# Nanobody replacements against a Fibrobacter GIY-YIG protein

The target is a GIY-YIG domain-containing protein from Fibrobacter, and the sequence shown may be a single domain of it. The site spans strands bearing aromatic and aliphatic side chains, along with nearby helices and loops that carry charged residues.

Target sequence: MNNNYYVYILTNKYKTVFYTGVTNDLYRRTLEHKMKVNDGFSEKYNADCLVYYELFFNITDAIKREERLKRWKRKWKMELIEKFNPQWKDLFEEIGDACSVAGMTV

Starting nanobody: QVQLVESGGGLVQPRGSLRLSCAASGFISSINVMSWYRQAPGKEREMVSTITLAIGTPNYSDSVKGRFTISRDNAKNTVYLHMNSLKPEDTAVYYCNAGVFGRYPWGQGTQVTVSS

The predicted pose of the binder on its target:
Amino acid sequence: MNNNYYVYILTNKYKTVFYTGVTNDLYRRTLEHKMKVNDGFSEKYNADCLVYYELFFNITDAIKREERLKRWKRKWKMELIEKFNPQWKDLFEEIGDACSVAGMTV
Amino acid sequence: QVQLVESGGGLVQPRGSLRLSCAASGFISSINVMSWYRQAPGKEREMVSTITLAIGTPNYSDSVKGRFTISRDNAKNTVYLHMNSLKPEDTAVYYCNAGVFGRYPWGQGTQVTVSS
């Protein structure tokens, strides 16, 4: 059975905080980060915008990539994101439908 | 809207090779990743390969790693799937899509049939 794993980078509005993670459910994980922003933490410092992802078919490869990216200097992460997502769009809009999430909670 | 058109399928003998093409047109400036999927009769559609367009980083499922090669030609807005060492179990309709989430409307795909 094929599973998809994602190494991803979140940032805040001002691009001053970068969070790197790995997950098998990018939609749910990103939504969890966005929901934590509402816990009274300042919008300025909350990393809830999905700006980069990389798909892997093997969890070991994904973990190795995540560990490498976590060690990167902030400048290097910004350069990677600029190549991948030059508009710095919140890629959450591409992942799934809000209707799909709502339908699952029926 | 983005329009994706698959081509290059056919009938091929075992251990043979084919090259599939995925031509993109329309509003393509926001596409970051292209993916290839396949669907055999009675099975779910499965992703087999991806490529990041700006960077050119490929990825492959275990079922095709070492046999398939994904590439892109950004000047032509085209992505290729070079399939080598084909097996009967590779028989399927092959589709491309933008991203890795299957958000764009699926086209008709291109049939690959590997004779037994």

Every structure and outcome here is a computed prediction, and none comes from measurement. Numbering runs sequentially along each chain and follows no antibody convention. Each design is compared with the parent sequence, meaning the best one so far, and replacements are always in the binder.

## Asn59Gln

What happens when Asn59Gln lengthens an amide side chain in CDR2?

The modelled interaction gets weaker. Binder Asn59 hydrogen-bonds to the backbone of target Leu55 and rests against Phe57. Glutamine touches target Phe56 and Phe57 but loses the bond, and the binder shifts. The extra methylene probably carries the amide past its partner.

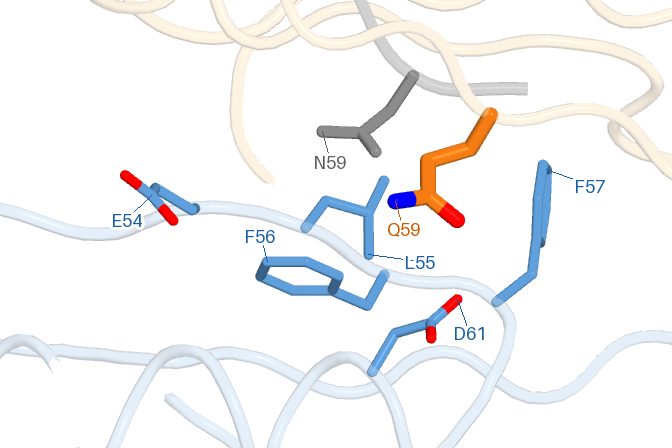
Asn59Gln, with the old side chain gray, the new one orange, and target residues including Leu55, Phe56 and Phe57 blue. These views use one predicted model apiece and draw its polar contacts as dashes; some don't hold up in repeat predictions, and the text doesn't count them.

## Arg103Ile

How does Arg103Ile in CDR3 fare?

It is far inferior by the score. Binder Arg103 lies against target Glu94 and hydrogen-bonds to the backbone of Glu93. Isoleucine offers neither a charge nor a side-chain donor, which may suit this acidic patch poorly, but its pose is too uncertain to interpret.

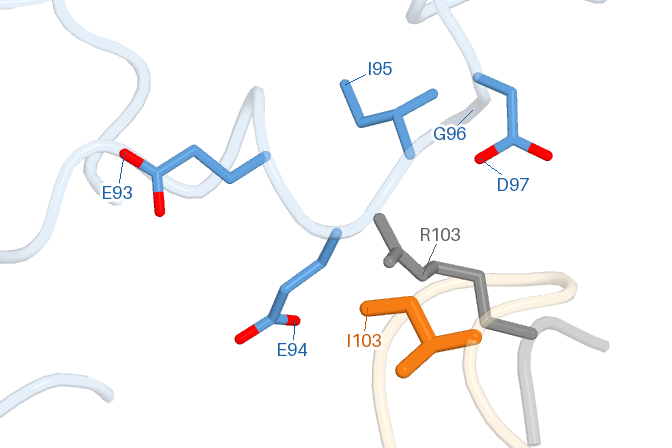
Arg103Ile laid onto the parent sequence's pose, near target Glu93 and Glu94.

## Arg103Trp

What does an aromatic replacement, Arg103Trp, do there?

This design underperforms badly in silico, with no reliable placement on the target. Tryptophan is large and can donate a hydrogen bond, so those properties alone seem unable to substitute for a flexible, positive arginine beside target Glu93 and Glu94.

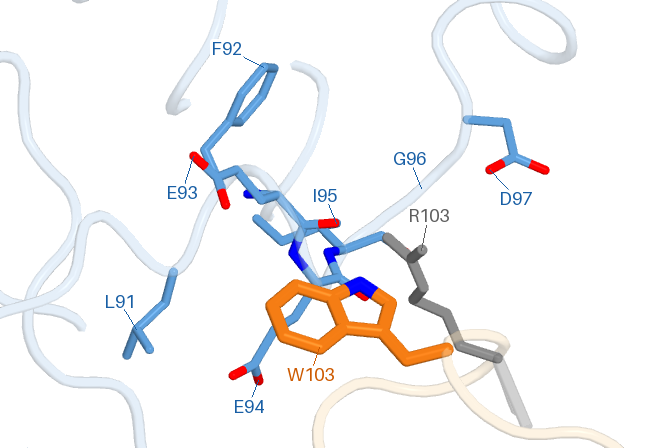
Arg103Trp overlaid on the parent sequence's pose, beside target Leu91 through Asp97.

## Asn32Arg/Val33Ile/Val100Pro

What comes of changing CDR1 and CDR3 together with Asn32Arg/Val33Ile/Val100Pro?

The modelled interaction gets much stronger, and this becomes the parent sequence. Binder Arg32 keeps asparagine's packing and backbone hydrogen bond with target Phe84, reaches Tyr53 and Leu91, and forms a salt bridge with Glu94. Binder Ile33 stays on target Tyr53 and trades Phe84 for Leu55, while binder Pro100 stays on target Leu55 and trades Tyr53 for Tyr6.

Arginine's reach and proline's stiffening of the loop are both plausible benefits, though this design cannot separate the three replacements.

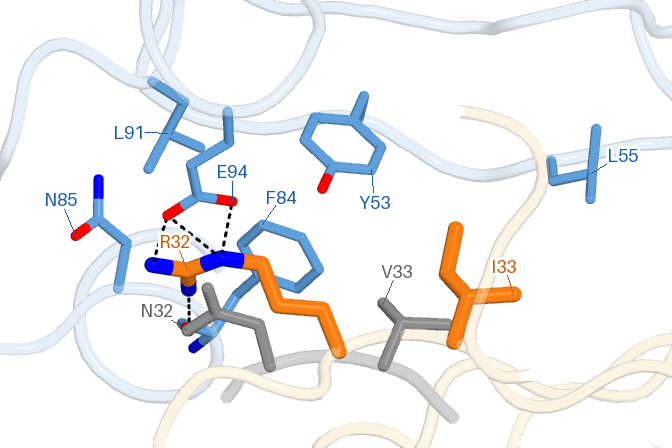
Asn32Arg and Val33Ile among target Tyr53, Leu55, Phe84, Leu91 and Glu94.

## Thr57Arg

How does adding a charge to CDR2 with Thr57Arg turn out?

It is about level by the score and is not kept. Binder Thr57 has no lasting contact, whereas arginine forms a salt bridge with target Glu54 and lies against the similarly charged Arg65. Repulsion, or packing lost elsewhere on target Tyr6, Tyr53 and Leu55, may cancel the gain.

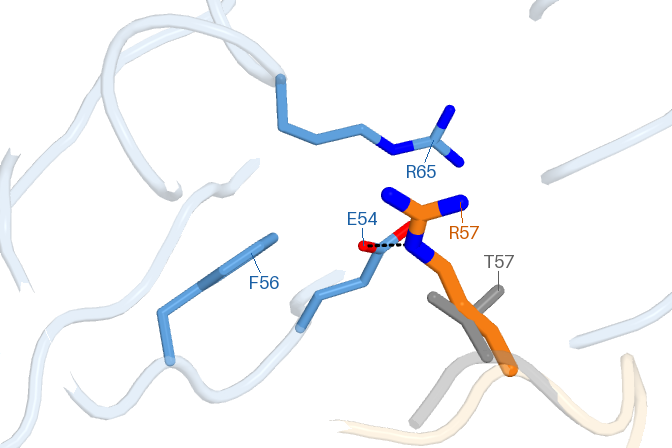
Thr57Arg beside target Glu54, Phe56 and Arg65.

## Ala54Trp/Ile55Val/Asn59Val

What is the effect of Ala54Trp/Ile55Val/Asn59Val, all in CDR2?

The combination is computed to be strongly unfavorable. Binder Trp54 only grazes target Lys83, much as alanine does. Binder Val55 adds contacts with target Tyr52 and Phe84, and binder Val59 adds target Phe57. In CDR3, however, Pro100 leaves target Leu55 and Arg103 loses its bonds to the target backbone at Glu93 and Glu94. No single replacement can be blamed.

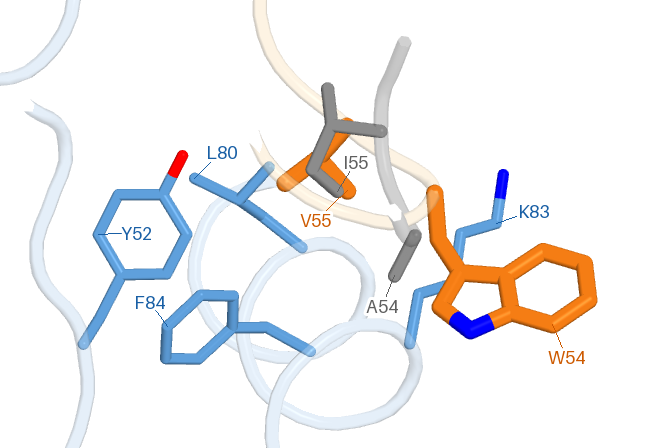
Ile55Val and Ala54Trp near target Tyr52, Leu80, Lys83 and Phe84.

## Thr50Pro/Ile55Val/Arg103His

Where does Thr50Pro/Ile55Val/Arg103His, spanning CDR2 and CDR3, leave the design?

It is markedly inferior by the score. Binder Pro50 retains target Leu55 but lets go of Phe57, and binder Val55 exchanges target Lys83 for Tyr52. Histidine makes no stable contact where arginine bonds to the backbone of target Glu93, Glu94 and Gly96. Both its shorter reach and proline's backbone constraint could contribute.

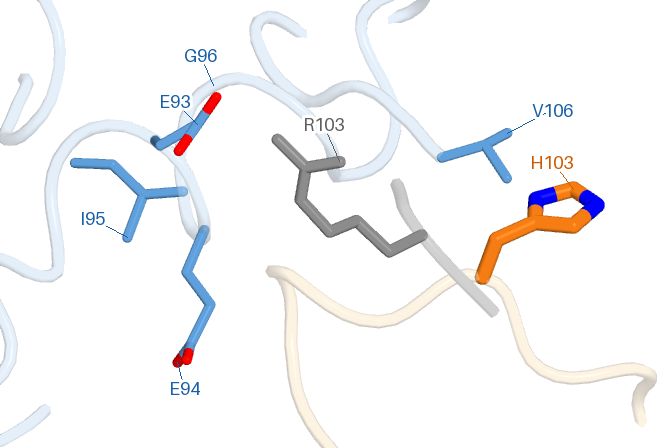
Arg103His near target Glu93, Glu94 and Gly96.

## Thr50Tyr/Arg103Tyr

What do two tyrosines, Thr50Tyr/Arg103Tyr, bring?

The modelled interaction becomes much weaker. Binder Tyr50 preserves the packing against target Leu55 and Phe57 and adds a hydrogen bond to the Leu55 backbone. Binder Tyr103 still touches target Glu94 but makes none of arginine's hydrogen bonds. The pose moves, so the cost could lie in accommodating a ring, losing the charge, or both.

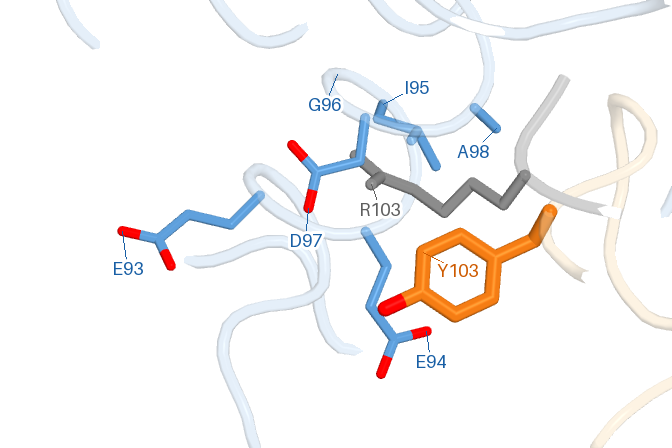
Arg103Tyr alongside target Glu93 through Ala98.

## Arg32Leu

How does the design respond to Arg32Leu in CDR1?

It underperforms by a wide margin in silico. Leucine keeps hydrophobic contact with target Phe84 and Leu91 but loses Tyr53, the Phe84 backbone bond and the Glu94 salt bridge. The binder shifts, and its Arg103 pairs with target Glu94 instead. This single replacement suggests that position 32 needs arginine's polar tip as well as its hydrocarbon stem.

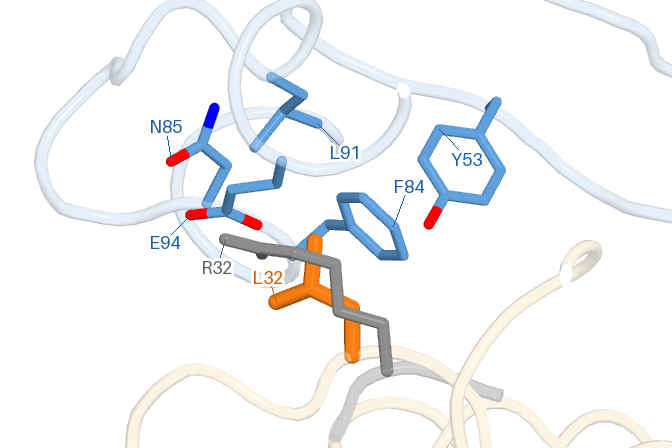
Arg32Leu among target Tyr53, Phe84, Leu91 and Glu94.

## Gly102Met

What follows when Gly102Met adds a side chain in CDR3?

The modelled interaction is essentially unchanged, and glycine stays. Binder Gly102 merely brushes target Ala98, and methionine finds no steady partner. Binder Arg103 loses its contacts with target Glu93 and Glu94 at no evident cost, so these alone do not explain the preference for arginine there.

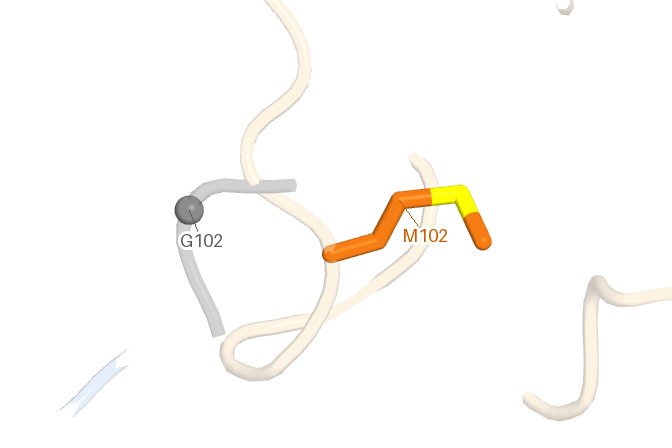
Gly102Met, with the old binder laid onto the new pose and no target residue close enough to draw.

## Gly102Ala

And what about the smaller Gly102Ala?

It performs much like the parent sequence in silico and is not carried forward. Alanine makes no persistent contact, and binder Arg103 again gives up its bonds to target Glu93 and Glu94. A side chain at position 102 appears to contribute little directly.

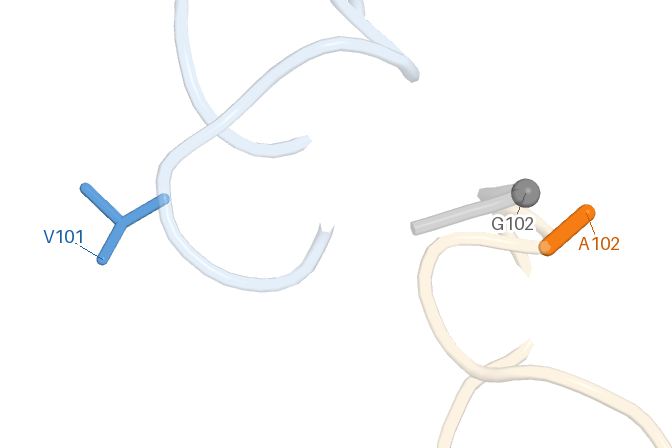
Gly102Ala near target Val101.

## Thr50Asn/Ile55Leu/Arg103Pro

How does Thr50Asn/Ile55Leu/Arg103Pro compare?

It is computed to be unfavorable. Binder Asn50 holds target Leu55 but loses Phe57, while the binder's new leucine adds target Tyr52 to Leu80 and Lys83. Binder Pro103 only skims target Asp97, with all of arginine's hydrogen bonds gone. Losses at positions 50 and 103 may outweigh the added packing, but their shares are unknown.

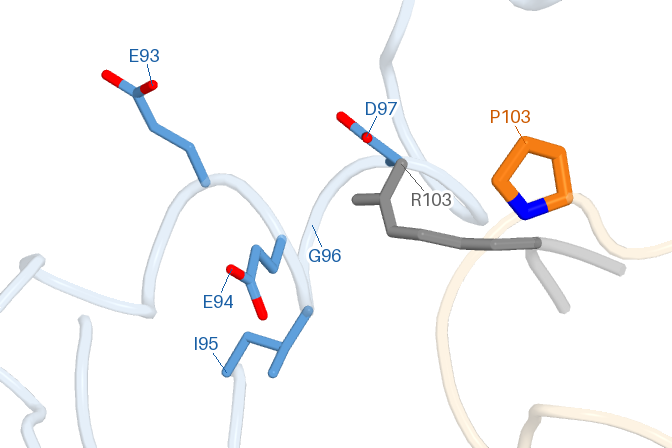
Arg103Pro beside target Glu93 through Asp97.

## Thr50Val/Thr57Arg

What results from the CDR2 pair Thr50Val/Thr57Arg?

The design is superior by the score, and both replacements enter the parent sequence. Binder Val50 sits against target Leu55 and Phe57 as threonine does, and binder Arg57 forms its salt bridge with target Glu54 next to Arg65. The pose adjusts, bringing binder Ile55 onto target Tyr52.

Because Thr57Arg alone is neutral, valine appears to make the difference, either by itself or together with arginine. It swaps a hydroxyl for a methyl within the same branched shape, which should suit this nonpolar patch.

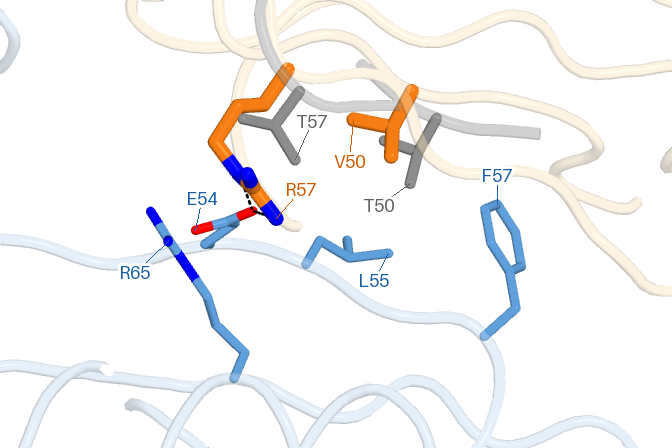
Thr50Val/Thr57Arg with target Glu54, Leu55, Phe57 and Arg65.

## Arg57Thr/Pro100Met/Gly102Ile

What happens with Arg57Thr/Pro100Met/Gly102Ile, a CDR2 reversion plus two CDR3 replacements?

The modelled interaction weakens sharply. Binder Thr57 gives up the salt bridge with target Glu54, and binder Val50 loses target Phe57. Methionine adds target Leu55 to proline's contacts with Tyr6 and Tyr53, while isoleucine finds no partner. The missing charge pair or altered CDR3 flexibility may be responsible, but neither is isolated.

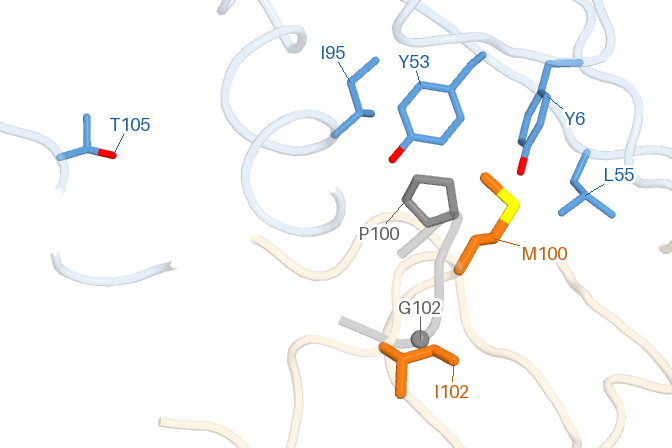
Pro100Met and Gly102Ile near target Tyr6, Tyr53, Leu55 and Ile95.

## Phe101Tyr

What does the hydroxyl introduced by Phe101Tyr do in CDR3?

It is computed to be roughly neutral, so phenylalanine remains. In the parent sequence the ring touches target Ala98, whereas tyrosine lies on target Tyr27 and hydrogen-bonds to the backbone of Leu26 and Tyr27. Those bonds may only repay the cost of removing the hydroxyl from water.

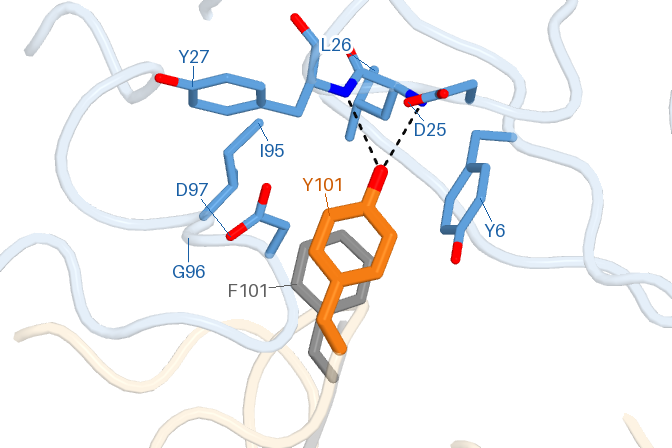
Phe101Tyr near target Tyr6, Leu26, Tyr27 and Ile95.

## Asn59Phe

How does an aromatic ring fare in CDR2 with Asn59Phe?

The design is far inferior by the score. Binder Asn59 bonds to the backbone of target Leu55 while nestling against Phe56 and Phe57. Phenylalanine cannot make that bond and may be too bulky, although no dependable pose emerges to show this.

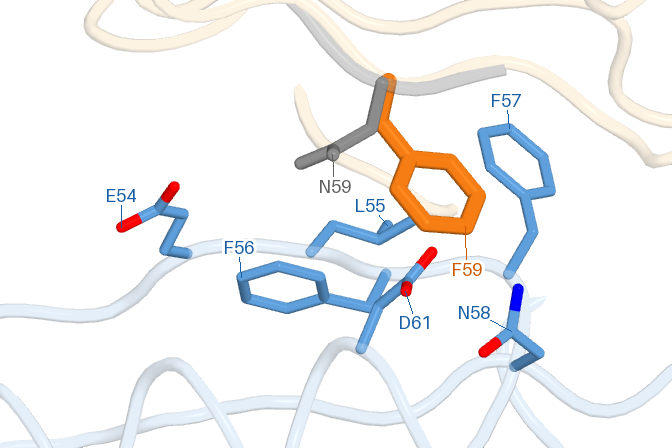
Asn59Phe placed on the parent sequence's pose, beside target Leu55, Phe56 and Phe57.

## Thr52Leu

What is the outcome of Thr52Leu in CDR2?

It outperforms the parent sequence in silico and is kept. Binder Thr52 touches only target Phe84, while leucine also reaches target Tyr52 and Glu54. The longer nonpolar side chain probably fills this space more completely. CDR3 resettles too, placing its Pro100 on target Leu55 and its Phe101 on target Tyr6.

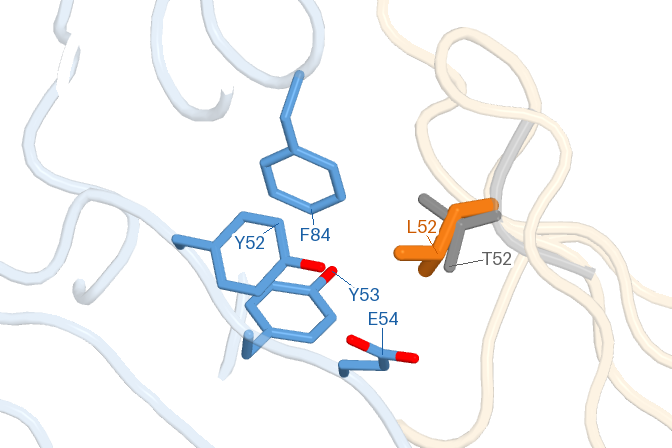
Thr52Leu among target Tyr52, Tyr53, Glu54 and Phe84.

## Asn32Arg/Val33Ile/Thr50Val/Thr52Leu/Thr57Arg/Val100Pro

The best design overall carries these six replacements. It is far superior to the starting nanobody by the score, and its interface is predicted with confidence.

Final sequence: QVQLVESGGGLVQPRGSLRLSCAASGFISSIRIMSWYRQAPGKEREMVSVILLAIGRPNYSDSVKGRFTISRDNAKNTVYLHMNSLKPEDTAVYYCNAGPFGRYPWGQGTQVTVSS

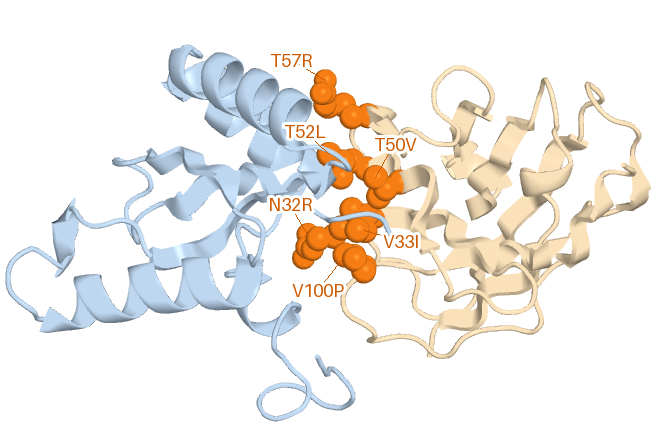
The whole final complex, with the target pale blue, the binder pale orange and side chains that differ from the start as orange spheres.

## What does this target want from a binder?

The predictions favor a nonpolar center of moderately sized side chains. Binder Met47 and Val50 cover target Leu55 and Phe57, and binder Leu52 and Ile55 cover target Tyr52 and Phe84. Binder Ile33, Pro100 and Phe101 together meet the surface around target Tyr6 and Tyr53.

Around that center, they favor specific polar residues. Binder Arg32 links the target's Phe84 backbone with Glu94, binder Asn59 offers a short amide to the target's Leu55 backbone, and binder Arg103 faces the acidic stretch at target Glu94. Binder Arg57 pairs with target Glu54, though it brings no computed gain alone.

The predictions argue against leucine at binder position 32, glutamine or phenylalanine at 59, and replacing Arg103, since every design that does so underperforms. Tyrosine at 101 and alanine or methionine at 102 are tolerated without benefit. Added contacts alone are a poor guide, because several designs gain them locally while the modelled interaction as a whole gets weaker.